The starting design is an antibody Fv that sits across the strands of CyaY, an iron-sulfur cluster assembly protein from Azotobacter vinelandii.

Target: MSLTEARFHELIDDLQQNVEDVFEDSDLDVDLENSAGVLSVRFENGSQLILSRQEPLRQLWLAARSGGFHFDYDEAGGRWICDASGDSLGELLARVTLEQIGEELEFPEL

Starting design: VH: QVTLVESGGGVVQPGRSLRLSCAFSGFSLSTSGMGVGWIRQAPGKGLEWVAHIYWEDDKYYNPALKSRFTISRDNSKNTLYLQMNSLRAEDTAVYFCARIYWSNDFLFDYWGQGTTVTVSS VL: DIQMTQSPSFLSASVGDRVSITCKASQDIKRYVAWYQQKPGKAPKLLIYYASYLQSGVPDRFSGSGSGTDFTLTISSLQPEDFATYYCQQYYSYPWTFGQGTKLEIK

Predicted complex (target, then binder):
Amino acid sequence: MSLTEARFHELIDDLQQNVEDVFEDSDLDVDLENSAGVLSVRFENGSQLILSRQEPLRQLWLAARSGGFHFDYDEAGGRWICDASGDSLGELLARVTLEQIGEELEFPEL
Amino acid sequence: QVTLVESGGGVVQPGRSLRLSCAFSGFSLSTSGMGVGWIRQAPGKGLEWVAHIYWEDDKYYNPALKSRFTISRDNSKNTLYLQMNSLRAEDTAVYFCARIYWSNDFLFDYWGQGTTVTVSS
Amino acid sequence: DIQMTQSPSFLSASVGDRVSITCKASQDIKRYVAWYQQKPGKAPKLLIYYASYLQSGVPDRFSGSGSGTDFTLTISSLQPEDFATYYCQQYYSYPWTFGQGTKLEIK
């Protein structure tokens, strides 16, 4: 059963806030911008992560140095799951942050 | 306005080398989520992916071509290059330069007109 | 390598017709399919990505569908400018590969 539009946006708002909180609570010097449904995380080394909501399919998309990742919300697990790999959003964010800036961060269950 | 213009094509003998250039404008390869790449099309044939490079200099190659072809860039000139060594008759094609952008799921959204490479003895 | 097989190779149709072009992948590629249009002597133009997303500036008579191994490009009411060759492309895994093309001609 697909998410309603309202439920989808609520879930995306929650995940974006959680991601912002992780970076804001870190000691990392990052520039966070959340505009028009797109969260941009720019690191001190100039590297970037881009999280965008994709309403037509009720997905979250992550653009990272290693490419694009597409996530469906798993209602049963309460997490966003990558359609290609089965990784959770939290796992993938931790991996790409480590790859891009060499820092180990913990993300909540996303 | 996004534009890409290929150059450096021509007629060459087998075994020789050629370097293609792609001058682009309306975007910068240093922008996050940006990439540029090469796609070729042999006469009367379909499309074949050659290589592409992302904004952080990560490079991806068609494995059939990787031993002979090198992709590179010069961000100060907004220029993409393709160095083609040990050219063969089957490398005869129109070579297109194309932009990649994250918002289009890293697919080729703007293309140049192509430059023609002919490898014949 | 993932092979992309298009059907039909050649399609003849009239202005106003609804047409569909199919693309089969040699393995499950989820939704990682793009469609391009190419007119003679011109570069390809991106139409559809991620199986069903319409590229900006592409008319809404174009649509894409499918997942897994079977994908379809549909043109709901052909216009004179739609007569071209259409290519699918997979981008699930490297090397990125294209279908052999479908030439759509006026009847």

All structures and binding changes here are computed by a model rather than measured in the lab. Numbering runs sequentially along each chain; binder residues are marked VH or VL, and unmarked residues belong to the target.

VH Trp102, VH Asp105 and VH Phe106 cover the strands around Ile50, Trp61, Ala63 and His70. On one side, VL tyrosines gather around Leu57, Trp61 and Asp83. On the other, VH Glu56 and VH Asp58 form salt bridges with Arg65. This design is the first running best.

The first candidate, VH M34V, replaces a methionine with no consistent target contact. Predicted affinity decreases, and the mutation is dropped. The valine makes no stable contact either, but nearby binder residues lose hydrogen bonds to Ser47 and Gln48 and packing against Ala64. A shorter, branched side chain may shift the loops that make them.

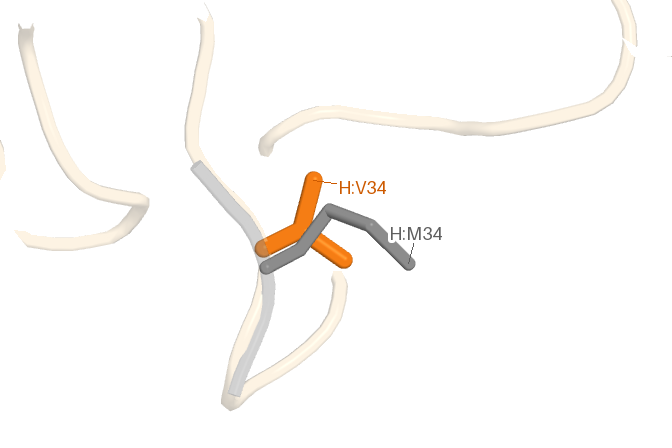
VH M34V has no target residue close enough to draw; close-ups show old side chains in gray, new ones in orange and target residues in blue. These views use one predicted model apiece and draw its polar contacts as dashes; the discussion ignores those that don't recur across predictions.

In VH G33A+M34V+E56D, only the glutamate starts in contact, hydrogen-bonding to Ser47 and pairing with Arg65. The model finds this candidate less likely to bind, so it is set aside. The shorter aspartate keeps Arg65 but loses Ser47, and VH Asp58 loses its salt bridge. Reduced reach may matter, though VH M34V is already unfavorable alone.

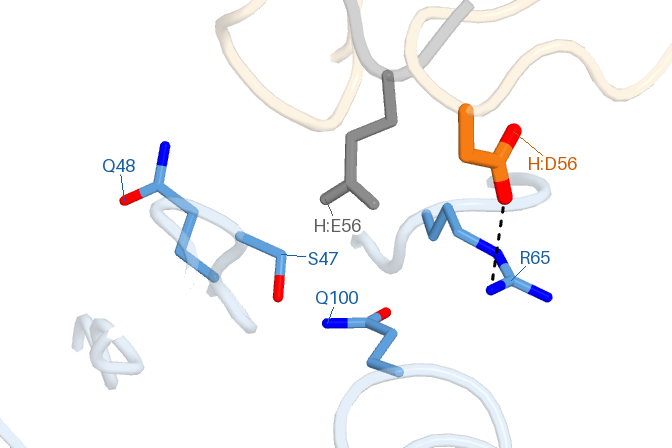
VH E56D is shown with target Ser47, Gln48 and Arg65.

VL Y50V changes a tyrosine that lies against Leu57, Gln59, Trp61 and His70 and hydrogen-bonds to Gln59 and Asp83. It is predicted to be severely damaging, and the tyrosine stays. The model can no longer place the binder reliably, probably because valine supplies neither a broad ring nor a hydroxyl.

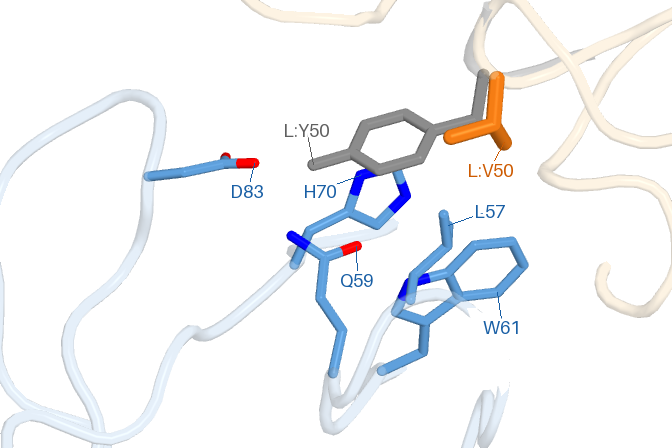
VL Y50V is shown among target Leu57, Gln59, Trp61, His70 and Asp83.

VH W55F+Y101T replaces a tryptophan touching Ala64 and Arg65 and a tyrosine with no lasting contact. Predicted affinity increases, making this the running best. VH Phe55 and VH Ser32 now rest against Ser47, although hydrogen bonds to Ser47 and Gln48 disappear. These contacts do not readily explain the gain, and neither mutation is tested alone.

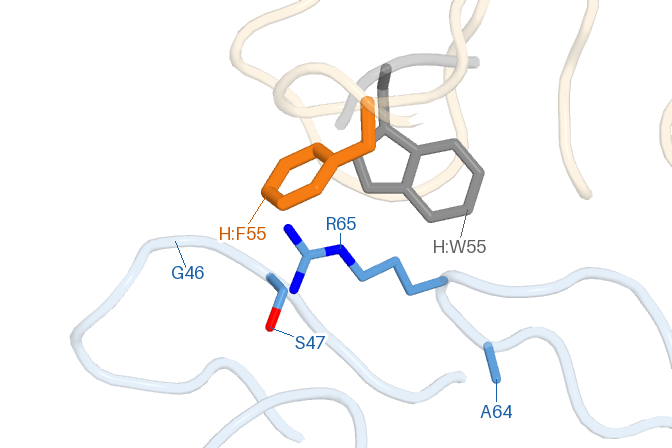
VH W55F appears beside target Gly46, Ser47, Ala64 and Arg65.

VH F55W+T101Y+S103G reverses both mutations and adds a glycine; of the outgoing residues, only the phenylalanine touches the target, at Ser47. The set is predicted to be tolerated, without displacing the running best. The tryptophan returns to Ala64 and Arg65 and both hydrogen bonds reappear, while VH Trp102 loses Ala63. The glycine may offset the reversals through loop flexibility.

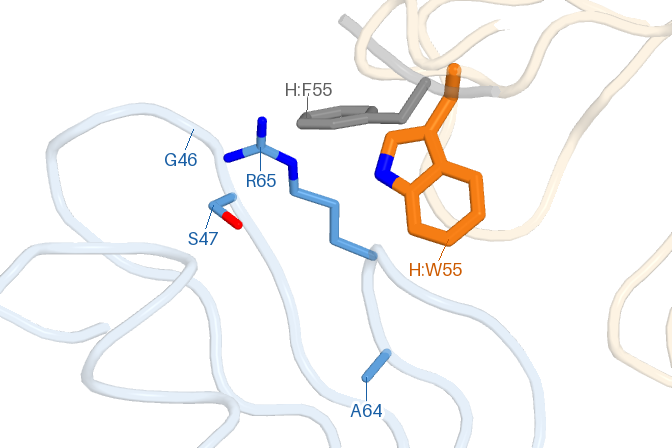
VH F55W appears beside target Gly46, Ser47, Ala64 and Arg65.

VH W102V + VL Y50L+Y53M removes three rings. VH Trp102 covers Ile50 and Ala63, while both VL tyrosines touch Leu57 and Trp61, among other neighbors. Predicted affinity decreases sharply, and the candidate is discarded. No dependable complex emerges, suggesting that aliphatic side chains cannot fill in for all these flat surfaces, though the individual costs are unknown.

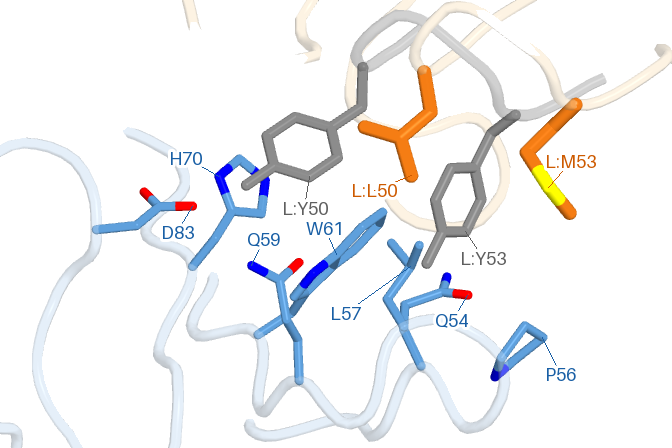
VL Y50L+Y53M is shown with target Gln54, Leu57, Gln59, Trp61, His70 and Asp83.

Next comes VH D58W+F106V + VL Y32S. The aspartate pairs with Arg65, the phenylalanine lies over Ala63, Gly67 and Gly68, and the tyrosine hydrogen-bonds to His70 and Asp83. By the model, this candidate is far less likely to bind, so the running best stands. Its placement is too uncertain to read contacts from; lost charge pairing, packing and hydrogen bonding could each contribute.

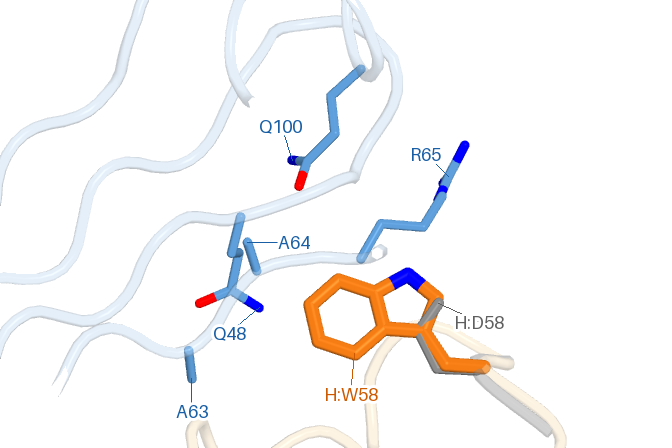
VH D58W is shown near target Gln48, Ala63, Ala64 and Arg65, with the old binder laid onto the new pose.

In VH G33V+M34V+F55W + VL Y94T, the only existing contact is the phenylalanine's with Ser47. The combination is predicted to be advantageous and becomes the running best. VH Trp55 keeps Ser47, and VH Val33 now reaches Ile50 and Ala63, the nonpolar patch under VH Trp102. That added packing is a plausible cause, but it is not isolated. Notice that VH M34V, unfavorable alone, is carried forward in this company.

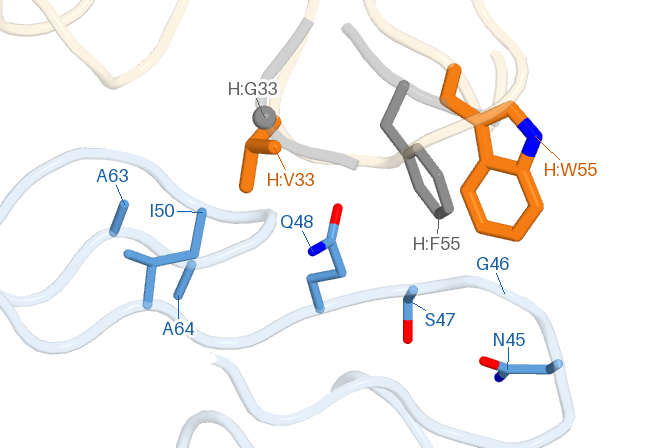
VH G33V+F55W is shown with target Gly46, Ser47, Gln48, Ile50 and Ala63.

VH W55Y exchanges the ring resting on Ser47. Predicted affinity is essentially unchanged, so tryptophan remains. The tyrosine only grazes Asn45 and Gly46, which suggests that the exact ring matters little here.

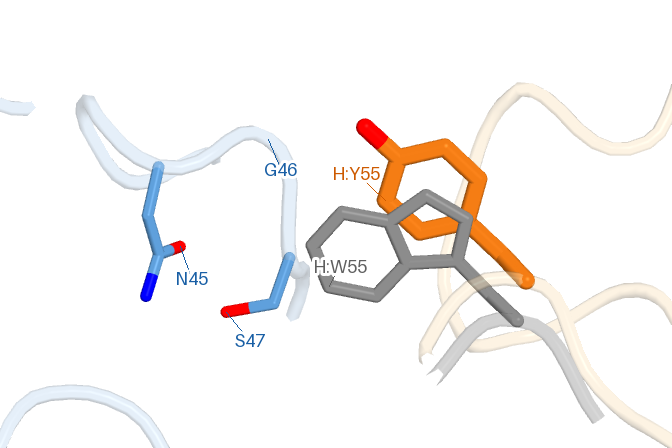
VH W55Y appears with target Asn45, Gly46 and Ser47.

VH W55Y+S103Q + VL Y53F repeats that exchange at Ser47, alters a serine without stable contacts, and takes the hydroxyl from a ring touching Gln54, Leu57 and Trp61. The model rates it more likely to bind, and it becomes the running best. VH Tyr55 meets Gly46, VL Phe53 keeps the same partners, and VH Gln103 makes no consistent contact. The contacts leave the source of the gain unclear.

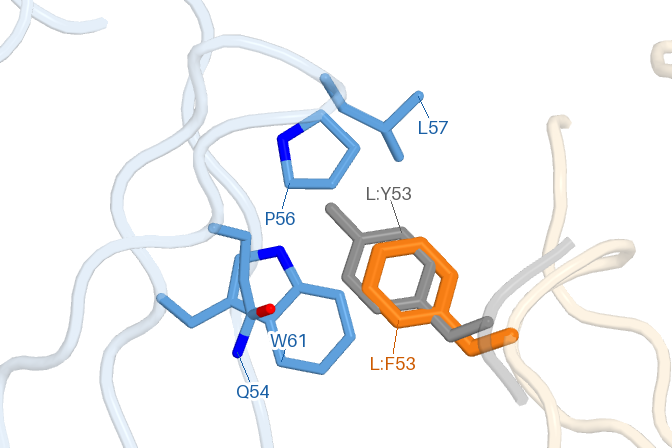
VL Y53F is shown against target Gln54, Pro56, Leu57 and Trp61.

VH T101E puts a charge where threonine has no regular target partner. The mutation is predicted to be neutral and is not kept. Glutamate finds no partner either, which probably explains the tolerance.

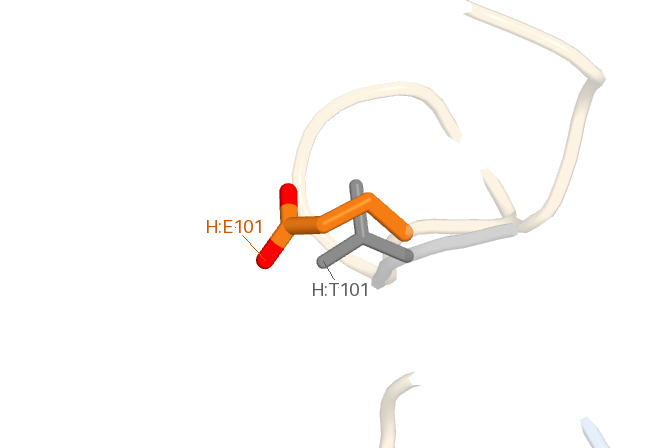
VH T101E is shown with no target residue near enough to draw.

VH D105L+F106M replaces an aspartate that touches Trp61 and hydrogen-bonds to His70, along with the ring over Ala63, Gly67 and Gly68. The pair is predicted to be highly damaging and is rejected. The model settles on no trustworthy arrangement. Leucine's side chain cannot hydrogen-bond, and methionine may cover a flat, glycine-rich surface poorly; either or both could be responsible.

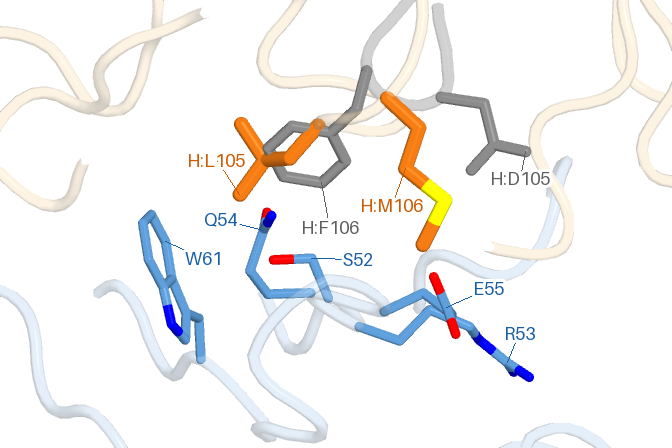
VH D105L+F106M is shown near target Ser52, Arg53, Gln54, Glu55 and Trp61, with the old binder laid onto the new pose.

VH Y55W+T101E + VL F53Y changes the ring at Gly46, the noncontacting threonine, and the ring at Gln54, Leu57 and Trp61. Predicted affinity holds level, as does the running best. VH Trp55 adds Asn45 and VL Tyr53 adds Pro56, but these extra contacts appear to be worth little.

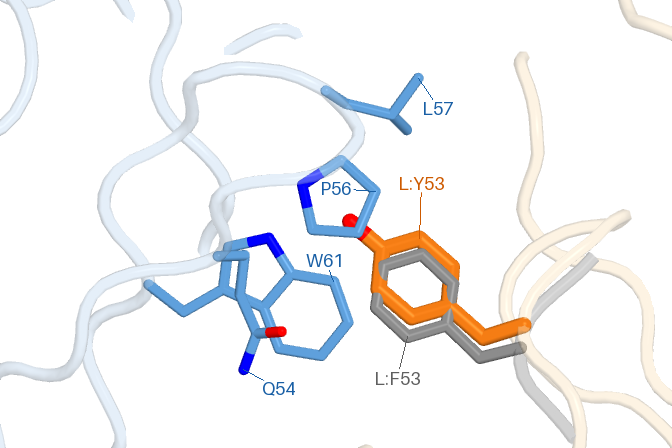
VL F53Y appears with target Gln54, Pro56, Leu57 and Trp61.

VL F53Y alone restores the hydroxyl to the ring touching Gln54, Leu57 and Trp61. It is predicted to be tolerated but brings no gain and is not adopted. The tyrosine picks up Pro56, while VH Glu56 loses its salt bridge. Since either ring serves, the earlier gain more likely comes from VH S103Q or from the mutations acting together.

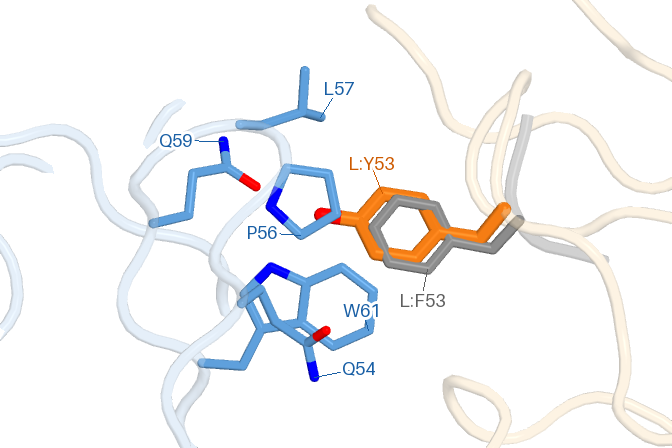
VL F53Y appears with target Gln54, Pro56, Leu57, Gln59 and Trp61.

The overall best carries VH G33V+M34V+W55Y+Y101T+S103Q + VL Y53F+Y94T. Its interface is confidently modelled, and it is predicted to be far more likely to bind than the start.

Final design: VH: QVTLVESGGGVVQPGRSLRLSCAFSGFSLSTSVVGVGWIRQAPGKGLEWVAHIYYEDDKYYNPALKSRFTISRDNSKNTLYLQMNSLRAEDTAVYFCARITWQNDFLFDYWGQGTTVTVSS VL: DIQMTQSPSFLSASVGDRVSITCKASQDIKRYVAWYQQKPGKAPKLLIYYASFLQSGVPDRFSGSGSGTDFTLTISSLQPEDFATYYCQQYYSTPWTFGQGTKLEIK

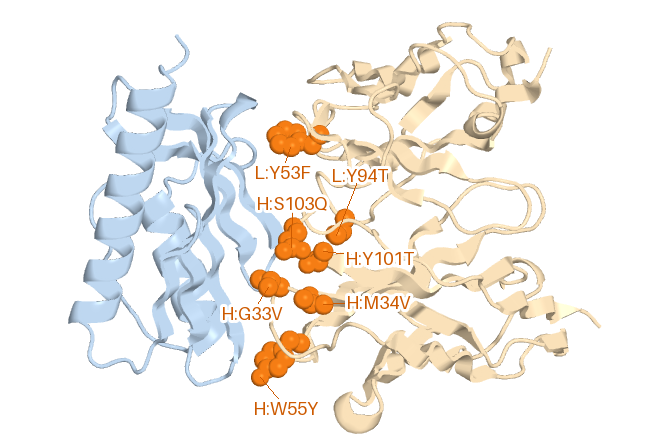
The final complex shows the target in pale blue and the binder in pale orange, with side chains that differ from the start as orange spheres.

Against CyaY, the predictions favor aromatic packing supported by well-placed polar groups. The clearest case is VL Tyr50, with its ring against Leu57 and Trp61 and hydrogen bonds to Gln59 and Asp83. Grouped mutations also argue for keeping VH Trp102 over Ile50 and Ala63, VH Phe106 over Gly67 and Gly68, VH Asp105 and VL Tyr32 at His70, and acidic residues at VH 56 and VH 58 facing Arg65.

A small hydrophobic side chain at VH 33 appears to extend the nonpolar contact usefully. VH 55 and VL 53 accept different aromatic rings, and positions without direct contacts, such as VH 101 and VH 103, leave room for variation. The predictions disfavor VH M34V alone in the starting design and, much more strongly, changes that trade the central rings and hydrogen-bonding groups for small or aliphatic side chains.